Target, DNA-directed RNA polymerase subunit Rpo11: MPVRLLANDGVELKLRIVGEGTSTLQLFRSRLNDHPDVEYANFFIGHPDLDDPELYLRVKKGKNASKVMSELCDSIIGDFSALKI

Starting binder, a nanobody: EVQLVESGGGLVKPGGSLRLSCAASGFTSIVLYMAWFRQAPGKEREFVSAINLVDITRYADSVKGRFTISRDNAKNSLYLQMNSLRAEDTAVYYCAAITLSSRGRSGLSAVDYWGQGTLVTVSS

This is the structural model for those sequences.
């Protein structure tokens, strides 16, 4: 799978994203930082030829990072009646 | 090239168990959900279960408590553990991937990639 969960303590979440271009990472960063429960989101790319990008998310006190990420996933896809929350 | 290859289908008596596997390869975009769908003869393909990139799972009401979706990222594999099988679970089961490319699409069209299917028959 091109995405690996590296860390998740409920408030902070880190994912490694294999083989993804910068435009997709920027979409995630922008959408996450626009979310009202998000304190900070960014991505980091070490060596572009050697390292896989990492996406970092921190949410506000009392909020859940996995829930925010799931909401992002759901907001990106259209109405998919078989996958309703 | 994205490939999804299901295995583990077969004939089982009511009340039995099966474990389906889906070997996944070739993705070049973020996979938002991996999912299982099924299609019984004469019926529309229907949602069974999904797991997203942060391991949050969903289940159709008809399978809750009996089926468990899981994945192993190191093996690039998706699984469906099916317990307490019933005759109405008889169907071809499909592995599915929903990626960022699905943006804005609805229904079954939101699925970017389908496997070939594996047949599960629950019969006395």

The site combined two helical stretches of the target, around T24–F28 and S66–I77, with neighbouring strands and both ends of the chain. In the starting model, the binder's CDR1 reached from target P2 to I77, CDR2 lay against M69 and C73, and CDR3 touched T24, I76 and F80. Amid this largely hydrophobic packing, target D74 made a hydrogen bond with binder Y33 and a salt bridge with binder R58. Residues are numbered sequentially along each chain, without an antibody numbering scheme.

All structures and binding effects were predicted by computation, and none was measured. Each variant was built from the best design so far, called the reference, and compared with it.

The first variant, L53I/I56M, left predicted affinity about the same. In CDR2, isoleucine at position 53 kept leucine's contacts with target M69 and C73 and also reached V3. Methionine at 56, like the isoleucine before it, only grazed target S70. These exchanges among nonpolar side chains were not retained.

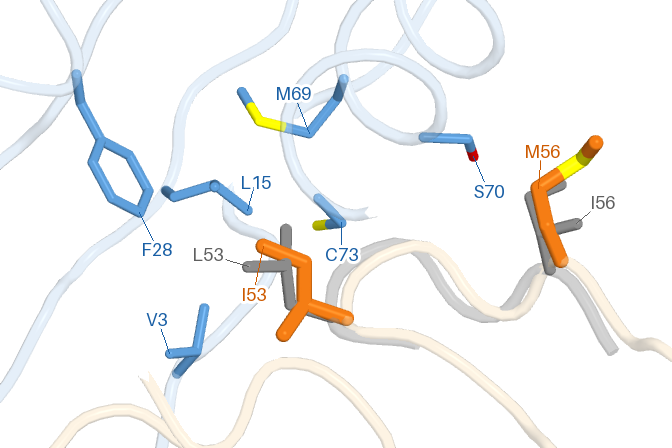
Binder substitutions L53I/I56M, with old side chains in gray, new ones in orange, and target residues including V3, M69, S70 and C73 in blue. The close-ups each come from a single predicted structure, whose polar contacts are dashed; the text counts only contacts that most of the models share.

Pairing the same substitution differently, as L53I/R103S, made no appreciable difference to predicted binding. Binder I53 again reached target V3. In CDR3, serine removed a positive charge that lay close to target R31, but gave up most of arginine's packing against I76. Any relief of repulsion may have been offset by that loss, and the starting design remained the reference.

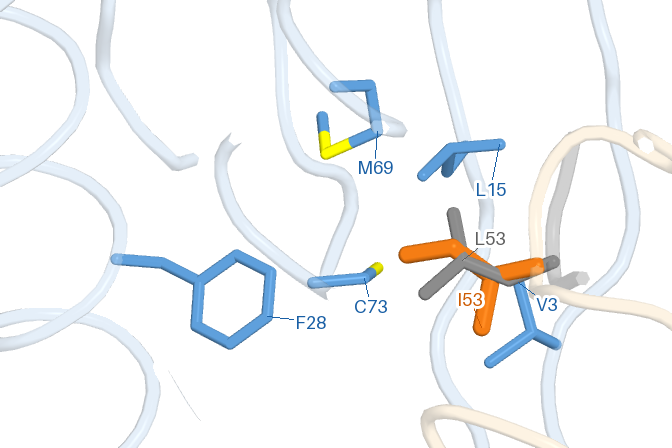
Binder L53I among target V3, L15, F28, M69 and C73.

With L53Y/V54I, predicted affinity was essentially unchanged. Tyrosine added contacts with target V3 and F28 and a hydrogen bond to the backbone of M69. Next to it, position 54 lost target L13, while binder N73 in the framework lost its hydrogen bond to the target V3 backbone. Gains and losses may have cancelled, and neither substitution was kept.

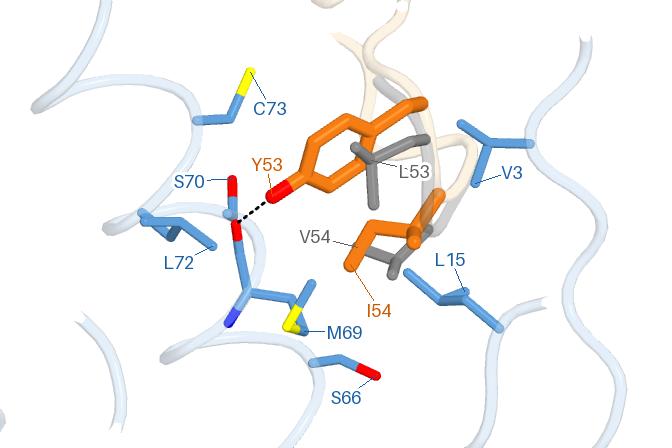
Binder L53Y/V54I with target residues including V3, L15, S66, M69 and C73.

The variant L32F/V111T was predicted to bind about as strongly as the reference. Phenylalanine at CDR1 position 32 kept target I76 but traded C73 for F28, and CDR3 position 111 had no steady contact in either form. The binder shifted on the target, gaining contact with I85 while binder L100 left target T24. This rearranged interface was not carried forward.

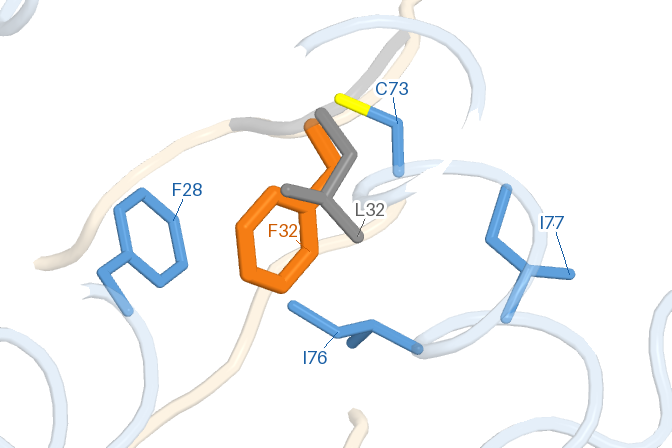
Binder L32F beside target F28, C73, I76 and I77.

Predicted binding held level with R58K/R103S. Lysine at CDR2 position 58 preserved the salt bridge to target D74, and its packing moved from I85 to F80. Serine at 103 again removed the charge near target R31 and scarcely reached I76. Either basic side chain seemed able to serve target D74, and the reference stayed as it was.

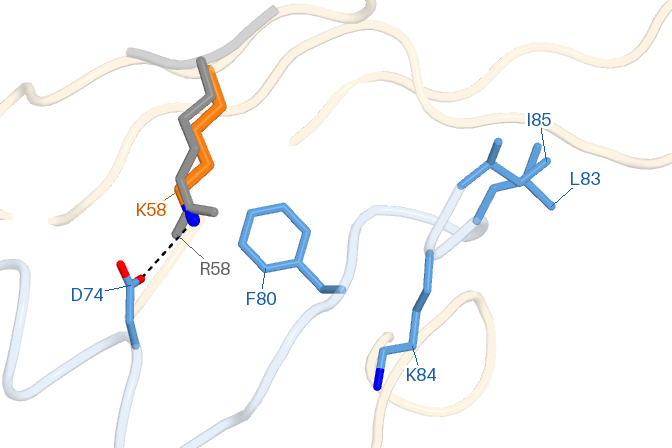
Binder R58K with target D74, F80, L83, K84 and I85.

For L53F/L100M, predicted affinity rose. Where leucine at 53 had touched only target M69 and C73, phenylalanine also reached V3 and L15, spanning helix and strands. In CDR3, methionine at 100 kept target T24 and I76 and exchanged L27 for F28. A broad ring and a flexible nonpolar chain plausibly fitted this hydrophobic surface more closely. Their effects were not separated, however, and the earlier tyrosine variant showed that a ring at 53 did not guarantee a gain. The pair entered the reference.

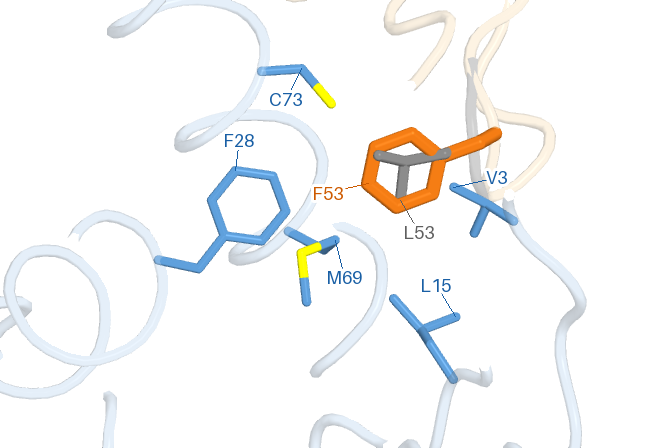
Binder L53F among target V3, L15, F28, M69 and C73.

The substitutions I56Y/R103W weakened predicted binding and were discarded. Position 56 still lay against target S70 and position 103 against target I76, so the larger rings found no new partners. Elsewhere, binder S29 lost a hydrogen bond to target E20. That loss may have contributed, but the contacts at the substituted positions did not explain the result.

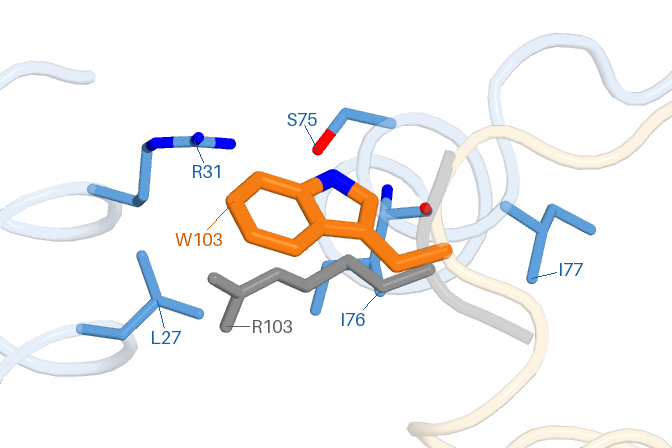
Binder R103W with target L27, R31, S75, I76 and I77.

When Y33A/G104A was introduced, predicted affinity fell sharply. In CDR1, Y33 had packed against target I77 while hydrogen bonding to D74. Alanine could not form that bond and hardly reached I77. At CDR3 position 104, only a glancing contact with target I76 disappeared. The loss of tyrosine, which suits adjoining nonpolar and charged groups, was the likelier cause, although replacing glycine could also have constrained CDR3. The reference was kept.

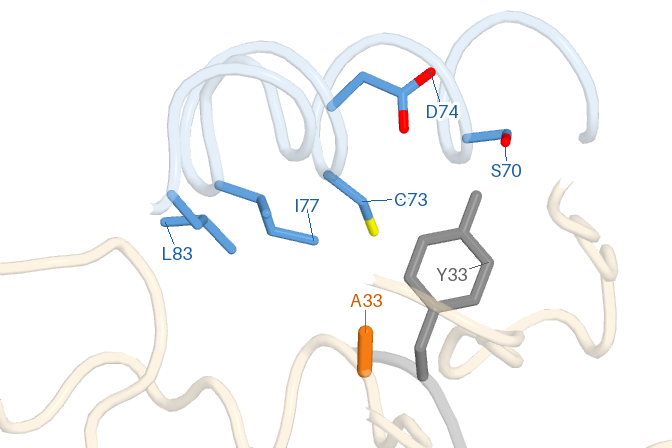
Binder Y33A beside target S70, C73, D74, I77 and L83.

The variant I30G/R58W had lower predicted affinity than the reference. Glycine at CDR1 position 30 retained the backbone hydrogen bond to target E20 but lost isoleucine's packing against V3, I17, E20 and F28. Tryptophan at 58 lay against target F80 and K84 and could not replace the salt bridge to D74. Either the vacated surface or the lost charge pair could account for the decline, and both substitutions were dropped.

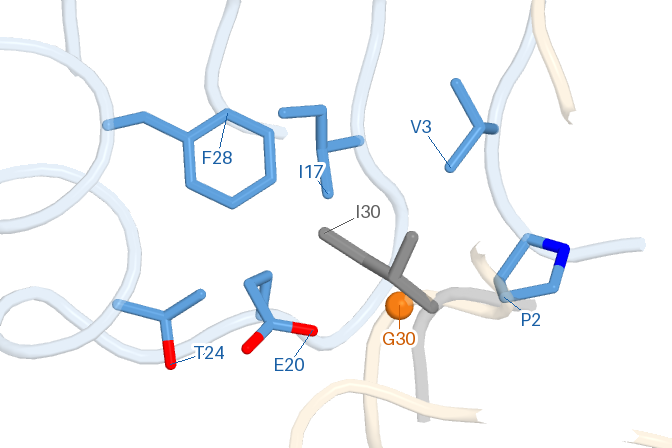
Binder I30G with target P2, V3, I17, E20, T24 and F28.

Predicted binding was stronger with F27W/R58K, which became the reference. Tryptophan at CDR1 position 27 stayed on target P2 but no longer touched M1, which binder V31 now contacted. Lysine kept the salt bridge to target D74 and left F80, while binder I98 gained target F80 and binder F47 gained target S81. Since R58K had brought no gain alongside R103S, the tryptophan or the changed background may have mattered. Neither new side chain added a partner, which suggested an indirect benefit.

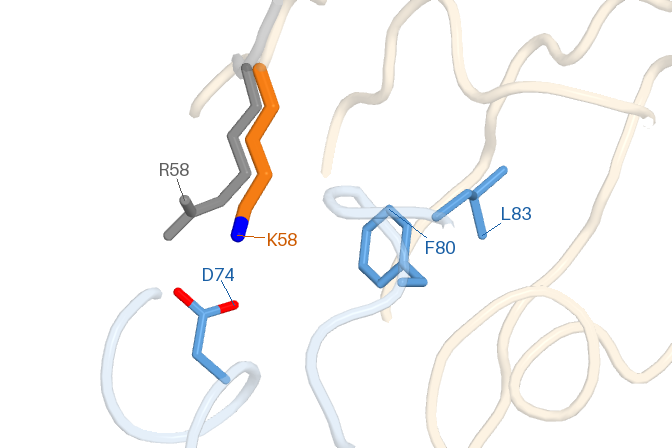
Binder R58K beside target D74, F80 and L83.

With M34W/V54T, predicted binding became much weaker. Methionine at CDR1 position 34 had touched target M1, whereas tryptophan made no steady contact. Target M1 also lost its packing with binder V31 and its backbone hydrogen bond with binder N76. Threonine at 54 kept target S66 and M69 but placed a hydroxyl where valine had a methyl group. Position 34 usually points into a nanobody's core, so added bulk there may have disturbed the loop, and the polar threonine may have added to the cost. The variant was set aside.

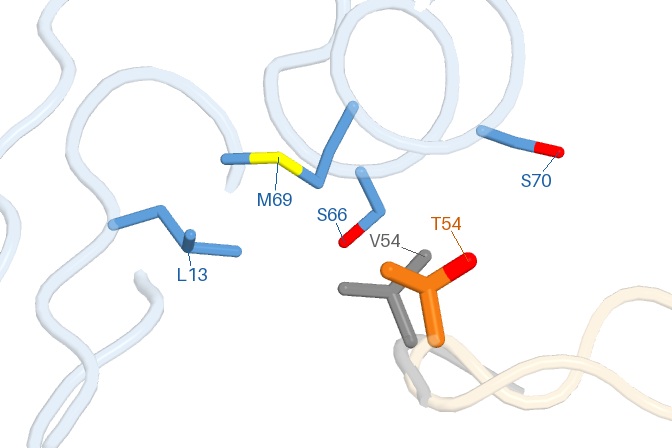
Binder V54T with target L13, S66, M69 and S70.

Introducing I30Y/S106Y gave far lower predicted affinity. Tyrosine at 30 lay against target G19 and E20, abandoning V3, I17 and F28 along with the backbone hydrogen bond to E20. In CDR3, position 106 moved from target G78 to D79, and elsewhere binder L32 lost target I76. The ring was probably a poor fit for the space that isoleucine had occupied, though S106Y could have shared responsibility. Neither was retained.

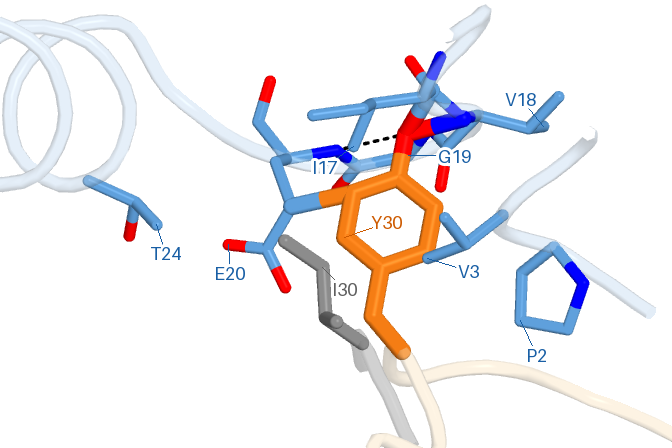
Binder I30Y with target residues including V3, I17, G19 and E20.

The pair I98F/G104Y raised predicted affinity. Phenylalanine at CDR3 position 98 met the same target residues as isoleucine, I77 and F80. Tyrosine at 104 had no steady contact and lost the backbone hydrogen bond that glycine had made to target I76 in the reference. Backbone bonds from binder R105 and G107 to target G78 and D79 also disappeared. Meanwhile, binder L32 gained target C73 and I77, and binder Y33 gained C73. Closer hydrophobic packing may have outweighed the lost bonds, though neither substitution could be credited alone. Both were carried forward.

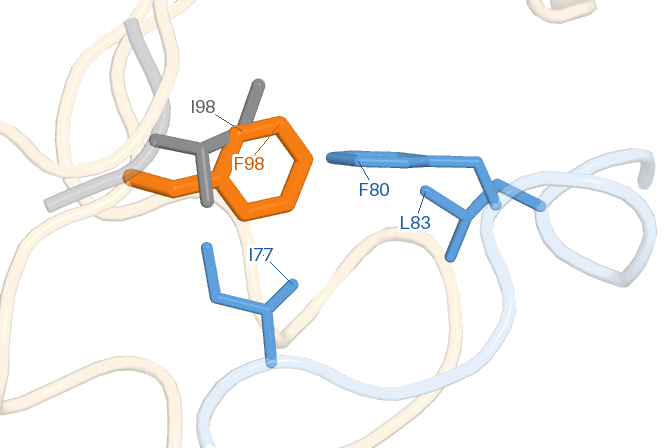
Binder I98F beside target I77, F80 and L83.

Predicted affinity barely moved with I30M/R103A. Methionine reproduced isoleucine's contacts with target V3, I17, E20 and F28 and kept the backbone hydrogen bond, consistent with a preference for a medium-sized nonpolar chain. Alanine at 103 only brushed target I76, again suggesting that arginine's packing there was dispensable. The reference did not change.

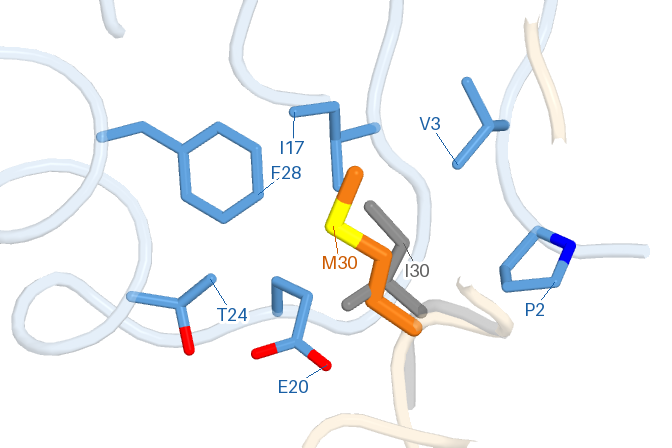
Binder I30M with target P2, V3, I17, E20, T24 and F28.

Restoring two starting residues through F53L/F98I made predicted binding weaker. Leucine at 53 held target M69 and C73 but lost V3 and L15. Isoleucine at 98 still touched target I77 and F80, and the CDR3 backbone bonds to target G78 and D79 returned without making up the difference. At least one of the phenylalanines therefore appeared to matter, and both stayed in the reference.

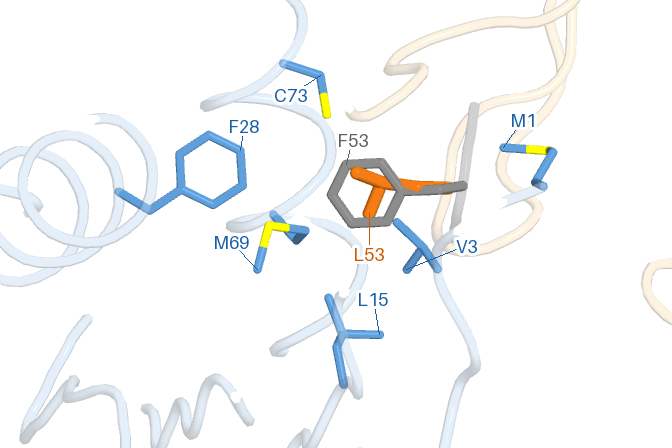
Binder F53L among target M1, V3, L15, F28, M69 and C73.

The variant V31I/L108T roughly matched the reference in predicted affinity. Isoleucine at CDR1 position 31 lost valine's contacts with target M1 and P2. CDR3 position 108 remained peripheral, skimming target I77 instead of L83 and I85, while binder W114 picked up target I85. The valine contacts seemed either minor or compensated, and the variant was not adopted.

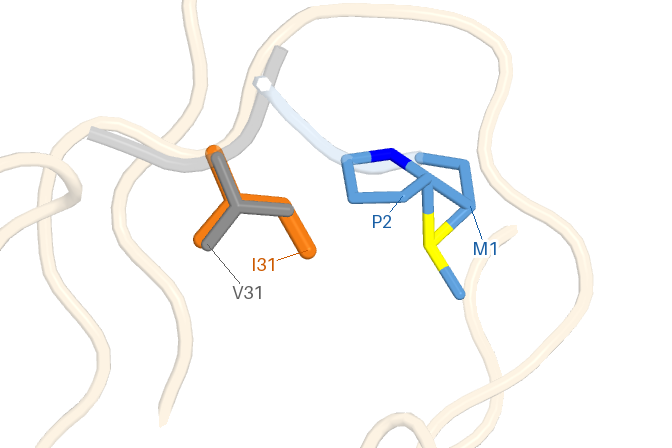
Binder V31I with target M1 and P2.

The best design overall carried F27W/L53F/R58K/I98F/L100M/G104Y. Its predicted binding was much stronger than that of the starting nanobody, and its interface was modelled with moderate confidence.

Final sequence: EVQLVESGGGLVKPGGSLRLSCAASGWTSIVLYMAWFRQAPGKEREFVSAINFVDITKYADSVKGRFTISRDNAKNSLYLQMNSLRAEDTAVYYCAAFTMSSRYRSGLSAVDYWGQGTLVTVSS

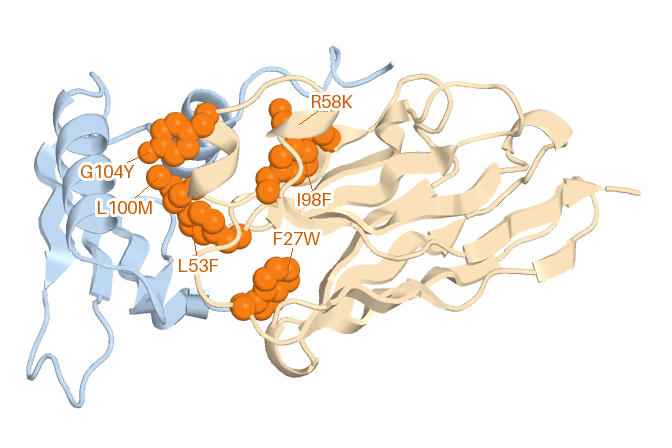
The whole final complex, with the target in pale blue, the binder in pale orange, and side chains that differ from the start as orange spheres.

Against this target, the predictions favor well-fitted hydrophobic packing around a few polar anchors. Binder position 30 suits isoleucine or methionine, which cover target V3, I17 and F28 while preserving the backbone bond to E20. Phenylalanines at binder 53 and 98 are favored as a pair, the first reaching target V3, L15, M69 and C73 and the second lying against I77 and F80. Target D74 is best served by keeping tyrosine at binder 33 and a positive charge, lysine or arginine, at 58. Binder W27 near target P2, binder M100 against target T24, F28 and I76, and binder Y104 all belong to the favored combination, although none was tested alone.

The changes to avoid are likewise inferred from paired substitutions. In the binder, the predictions disfavor glycine or tyrosine at 30, truncation of Y33 and loss of the charge at 58, as well as bulk at 34 combined with polarity at 54, and large rings at 56 and 103 together. Across the interface, they favor nonpolar side chains sized to the available space, with the polar contacts to target D74 and E20 left intact.